Student: The target is a YCII-related domain-containing protein from Bacillales.

Target sequence: MKYFAVFLPMLDKEKSQKYRENHLDYLETKRKEGKIFLNGKFSDGAGGLVIYYVETIEEVTKLVHEDPYVIEKARGYEIHEWEMVGLQKD

Starting minibinder sequence: SKYSKEEMLEYADRIDAESYELFERARKLDESDEEEVRKLLELADRIIAEQKRMLEIFGEEDIKKYPGLYAMVRNQGRFGRIMREKLANR

A model of the two together, with the target as the first chain:
Amino acid sequence: MKYFAVFLPMLDKEKSQKYRENHLDYLETKRKEGKIFLNGKFSDGAGGLVIYYVETIEEVTKLVHEDPYVIEKARGYEIHEWEMVGLQKD
Amino acid sequence: SKYSKEEMLEYADRIDAESYELFERARKLDESDEEEVRKLLELADRIIAEQKRMLEIFGEEDIKKYPGLYAMVRNQGRFGRIMREKLANR
Repeated sequence: MKYFAVFLPMLDKEKSQKYRENHLDYLETKRKEGKIFLNGKFSDGAGGLVIYYVETIEEVTKLVHEDPYVIEKARGYEIHEWEMVGLQKD
Repeated sequence: SKYSKEEMLEYADRIDAESYELFERARKLDESDEEEVRKLLELADRIIAEQKRMLEIFGEEDIKKYPGLYAMVRNQGRFGRIMREKLANR
């Protein structure tokens, strides 16, 4: 299992407003499936960040392409494997 | 600028469709299917080349005006290279 940081920067503000609830429902569904570690939005309006917890880049790519924000072109996306380091060791 | 957001997004969306095809076929790949591996390597190479061509056609500065679009373009190039390496070294 790996962590993937997915940045969802603004592409279309009106579509982002329109599809926000669909996006949040999608994330909640994937969280219940154990596939999301954390998610949130940047307070400055830059977009959203979703930390997926899956095994492969193929898996996270599928999840990103199934996100209503990506489907409807409300947000772009950028995927990076994230090697998490916390305030406590490991 | 010479190109609208919609024109650039249409181009990026076609590359994204190819990236999704690569993802779906790679996720379902039978590792012993050497013909399919060869075809997926060719698809990855095409995605990489098309992303470079998009940057040449539209110019990075015009793409950067839309953070979500720029994120997609960077991700497409990186995804193509990651998948090519993964398939070549399996």

Tutor: All structures and outcomes here come from comparing computed models, with nothing measured.

Student: Would the binder swap R78L disrupt binding to the target?

Tutor: Yes, predicted binding is severely disrupted. In the binder's fourth helix, R78 hydrogen-bonds to the backbone of target I79 and rests against target H80. Leucine's side chain cannot form that bond, which may be why this design has no reliable placement on the target. The starting design remains the incumbent, our best so far.

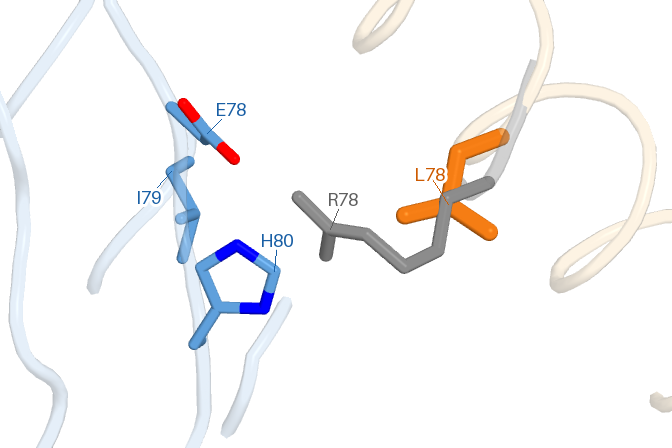
R78L beside target E78, I79 and H80, with the old side chain gray, the new one orange and target residues blue. Throughout, dashed lines are the polar contacts of just the one model drawn; the discussion ignores those that don't recur across predictions.

Student: Does A71I raise, lower or preserve binding?

Tutor: It raises predicted binding greatly. In the fourth helix, alanine touches only target P9, while isoleucine also reaches target F7 and E78, plausibly burying more nonpolar surface. Elsewhere, binder D16 gains a salt bridge to target K73 and binder Y20 a hydrogen bond to target E66, though binder G68 loses its backbone bond to target M10. This design becomes the incumbent.

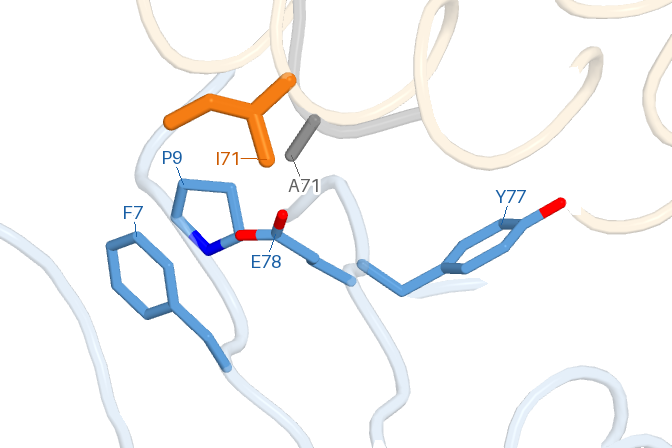
A71I beside target F7, P9, Y77 and E78.

Student: Is D13N with R78P a gain-of-affinity pair?

Tutor: No, it sharply reduces predicted affinity, and no dependable complex emerges. In the binder's first helix, D13N removes the charge that pairs with target K73. R78P removes the side chain that bonds to target I79, and proline may also distort the helix. Either swap could be responsible, and neither is kept.

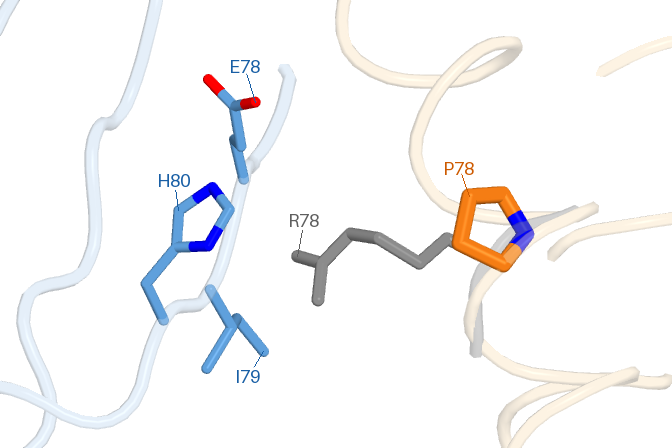
R78P, overlaid on the earlier design's pose, near target E78, I79 and H80.

Student: Is the effect of E24D on affinity positive, negative or null?

Tutor: Strongly negative in the prediction, with the binder's placement uncertain. Binder E24, in the first helix, lies against target K62. Aspartate keeps the charge and is just one carbon shorter, so that contact hardly explains so large a drop.

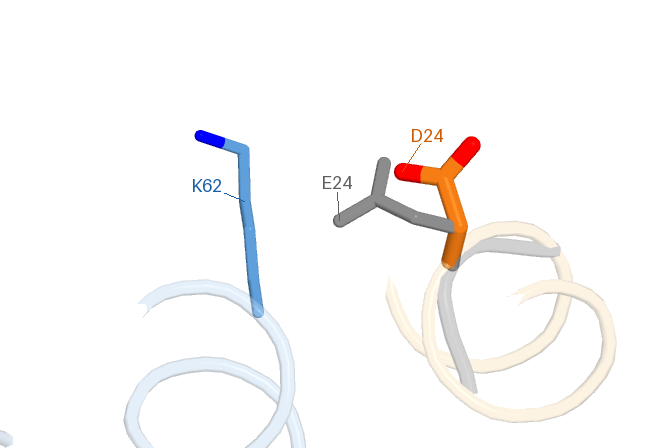
E24D, overlaid on the earlier design's pose, near target K62.

Student: Does the E24L design hold on to the target more tightly?

Tutor: Seemingly not; its predicted grip loosens greatly, and it finds no convincing fit. Leucine puts a nonpolar group where glutamate meets the positive target K62, so this position may prefer a polar side chain. The incumbent still carries only A71I.

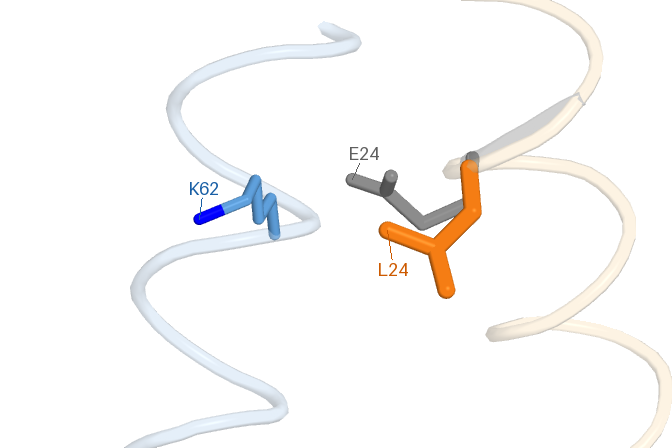
E24L, overlaid on the earlier design's pose, near target K62.

Student: Would D13W disrupt binding?

Tutor: Yes, modelled binding suffers badly, leaving no trustworthy arrangement of the two proteins. Binder D13 touches target K73 and forms a salt bridge with it. Tryptophan removes the charge and adds a bulky ring, and either change could hurt.

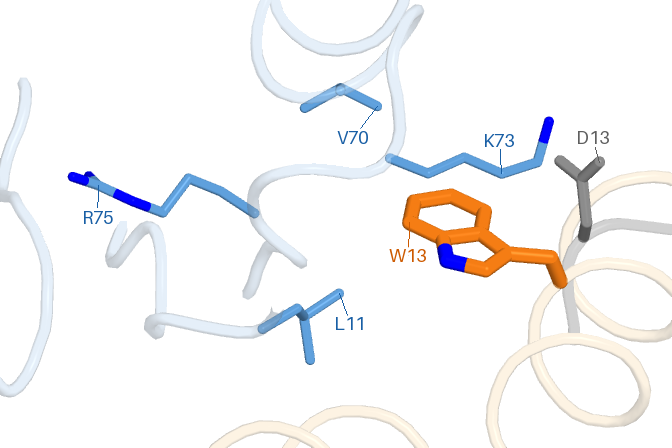
D13W beside target L11, V70, K73 and R75.

Student: Tell me whether G68I raises, lowers or preserves binding.

Tutor: It lowers predicted binding steeply, and the design no longer docks reliably. Binder G68, in the fourth helix, only grazes target P9, M10 and L11. Glycine lets backbones approach closely, so there may be no room for a branched side chain.

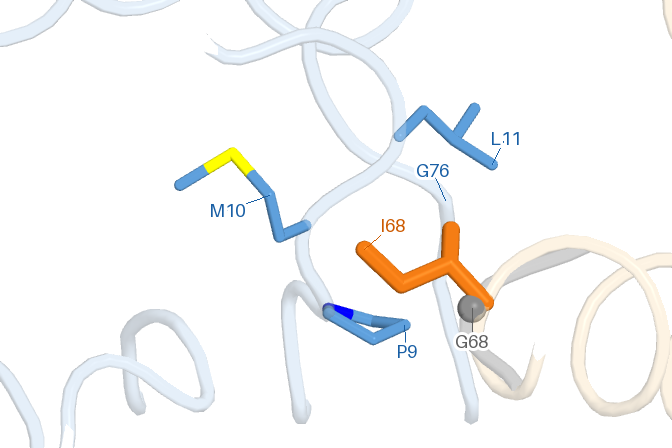
G68I, overlaid on the earlier design's pose, near target P9, M10, L11 and G76.

Student: Do I71K and N75M together bring a gain in affinity?

Tutor: No, expected affinity falls far, with no credible bound structure. I71K puts a charge where isoleucine meets target F7, P9 and E78. One turn along, binder N75 lies against target Y77 and E78 and hydrogen-bonds to the backbone of target I79, a bond methionine cannot replace. This design alone cannot separate the two effects.

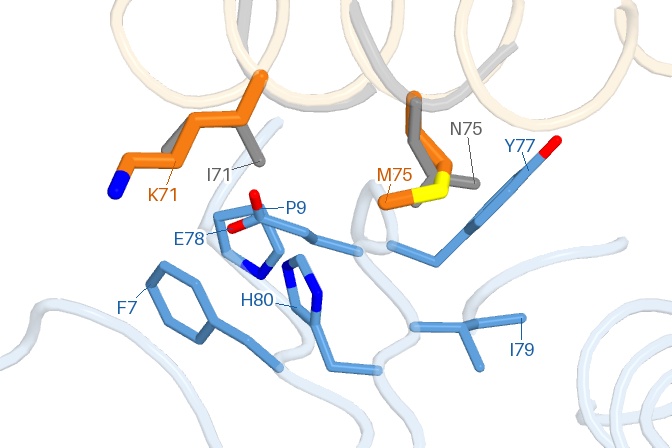
I71K and N75M, overlaid on the earlier design's pose, near target F7, P9 and Y77 through H80.

Student: Is the effect of F23A positive, negative or null?

Tutor: Positive, by prediction. In the first helix, phenylalanine contacts target I57, E58 and T61, and alanine retains the last two. Binder D16 and Y20 gain packing against target H65 and E66, respectively, so removing the ring may let the helices settle together better. The incumbent now carries A71I and F23A.

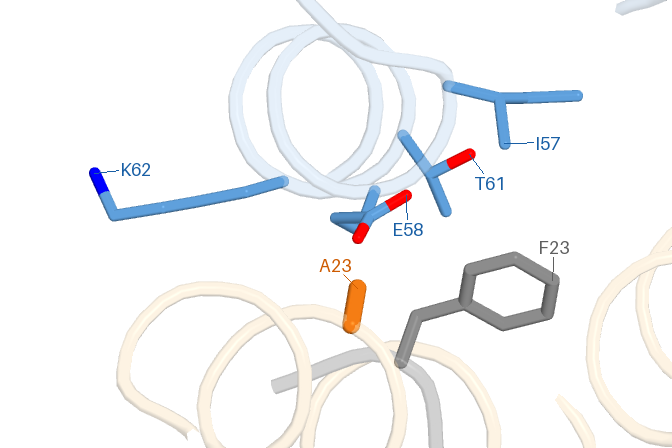
F23A beside target I57, E58, T61 and K62.

Student: Does adding E24D and M83L make it hold on more tightly?

Tutor: Seemingly not; its modelled grip stays similar. Binder D24 still touches target K62. In the fourth helix, methionine's packing against target E58 gives way to leucine's faint contact with target I57 and E58, while binder F79 picks up contact with that glutamate. E24D is tolerated here, so its effect appears to depend on the surrounding sequence. Neither swap is kept.

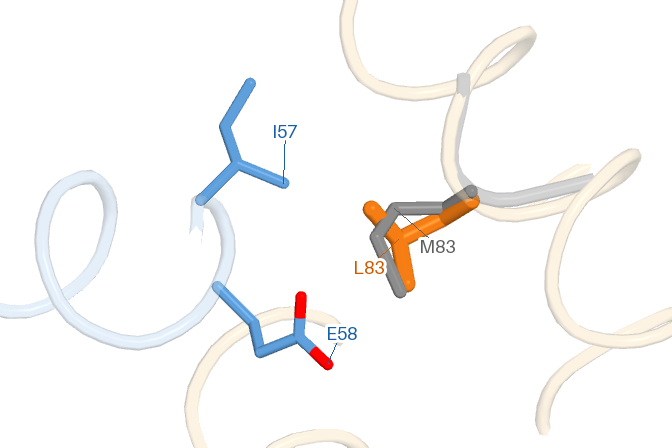
M83L beside target I57 and E58.

Student: Would E24Q with R27D disrupt binding?

Tutor: No, the pair enhances predicted binding. Binder R27, in the first helix, holds a positive charge near the positive target K62. Aspartate turns that into a salt bridge, although it sits near the negative target E59. Binder Q24 maintains contact with target K62, and binder S19 gains a hydrogen bond to target H65. Charge reversal is a plausible explanation, but neither swap appears alone. Both join the incumbent.

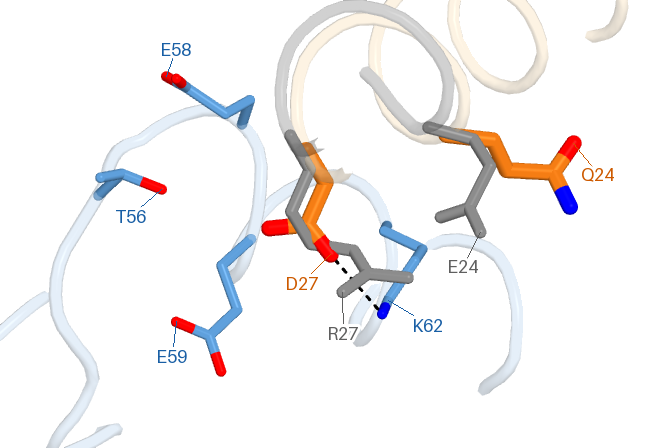
R27D and E24Q beside target T56, E58, E59 and K62.

Student: Does K86L raise, lower or preserve binding?

Tutor: It lowers computed binding. Binder K86, late in the fourth helix, forms a salt bridge with target E58, whereas leucine merely brushes target I57 and E58. Losing the charge pair probably matters, though hydrogen bonds to target H65 and H80 also disappear.

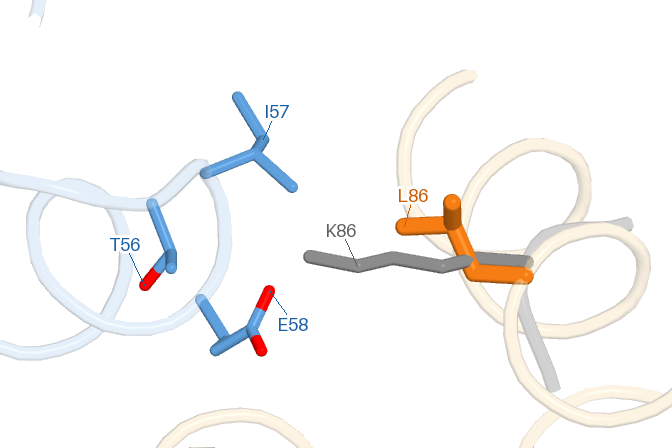
K86L beside target T56, I57 and E58.

Student: Is I71K by itself a gain-of-affinity swap?

Tutor: No, predicted affinity is essentially unchanged. Lysine preserves the contacts with target P9 and E78 and reaches target F7. It also forms a salt bridge with target E78, but binder R74 loses its own, perhaps an even trade. That casts suspicion on N75M in the earlier pair, although the incumbent has since changed. Isoleucine stays.

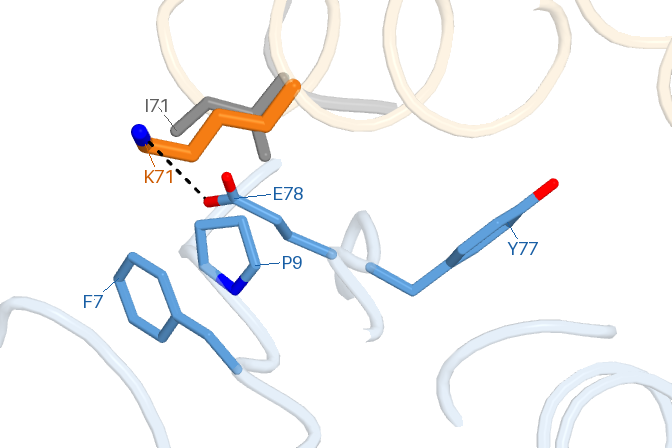
I71K beside target F7, P9, Y77 and E78.

Student: Is the effect of A23G with Q76L positive, negative or null?

Tutor: Heavily negative in the prediction, with no well-defined complex. Binder A23 sits against target T61 and K62, while binder Q76, in the fourth helix, scarcely reaches target Y77. Glycine removes the contacting methyl group and may destabilize the first helix, but the new leucine could also contribute.

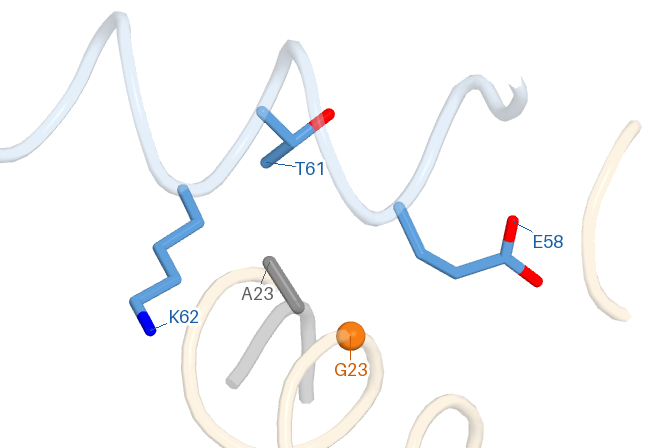
A23G beside target E58, T61 and K62.

Student: Does the A23L design hold on more tightly?

Tutor: Seemingly not; its predicted grip is much looser. Leucine touches target E58 as well as T61 and K62, but binder S19, Q24 and A26 lose their respective contacts with target H65, K62 and E58. Like phenylalanine, it may be too large for close helix packing.

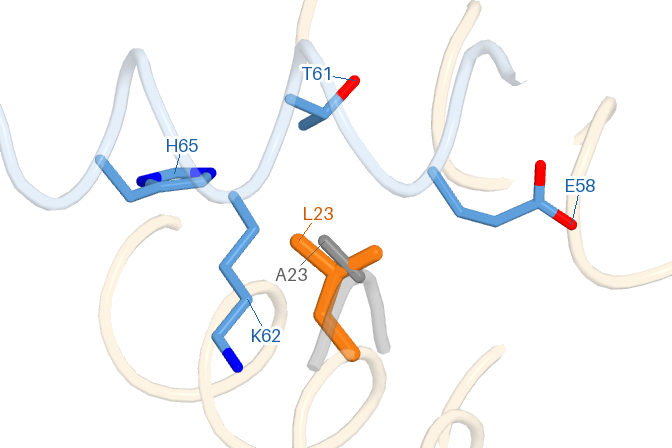
A23L beside target E58, T61, K62 and H65.

Student: Would F79Y disrupt binding?

Tutor: Yes, binding is predicted to weaken. Binder F79, in the fourth helix, nestles against target I57, E58 and T61. Tyrosine loses the contact with target E58, and binder S19 loses its hydrogen bond to target H65. The added hydroxyl may be awkward to bury here, so phenylalanine stays.

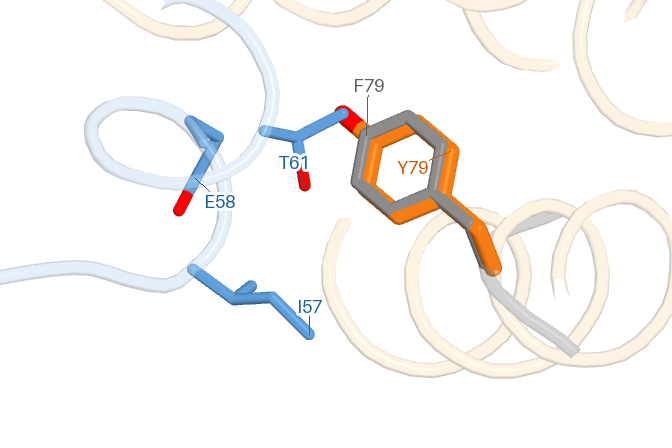
F79Y beside target I57, E58 and T61.

Student: Which design is best overall?

Tutor: The incumbent carrying F23A, E24Q, R27D and A71I, which is predicted to bind far better than the start and has a confidently modelled interface.

Its sequence: SKYSKEEMLEYADRIDAESYELAQRADKLDESDEEEVRKLLELADRIIAEQKRMLEIFGEEDIKKYPGLYIMVRNQGRFGRIMREKLANR

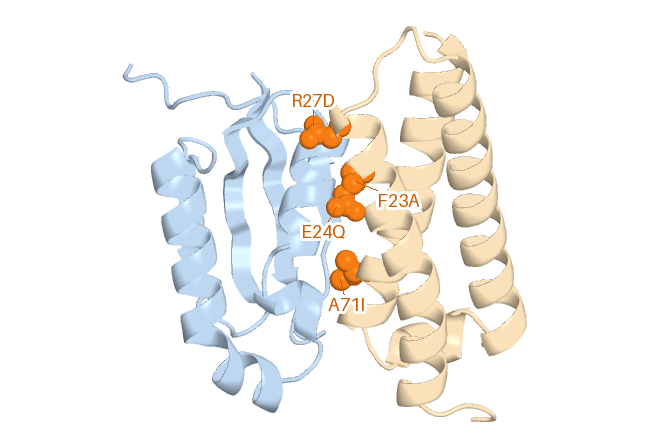
The whole final complex, with the target pale blue, the binder pale orange and side chains that differ from the start as orange spheres.

Student: What does this target want from a binder?

Tutor: Along the binder's first helix, the predictions favor acidic D13 and D16 facing target K73, and Q24 together with D27 facing target K62. Binder S19 and Y20 supply hydrogen bonds to target H65 and E66. At binder position 23, small alanine does better than leucine or phenylalanine.

Along the binder's fourth helix, they favor glycine at 68 and a larger side chain, isoleucine or lysine, at 71 against target P9 and E78. They also favor keeping binder N75 and R78 to bond with the backbone of target I79, binder F79 to cover target I57 and T61, and binder K86 to pair with target E58.

They argue against bulk at binder positions 23 and 68, a hydroxyl at 79, and nonpolar replacements at 13, 24, 78 or 86. Introducing proline or glycine into these helices also looks risky, though that evidence comes only from paired swaps.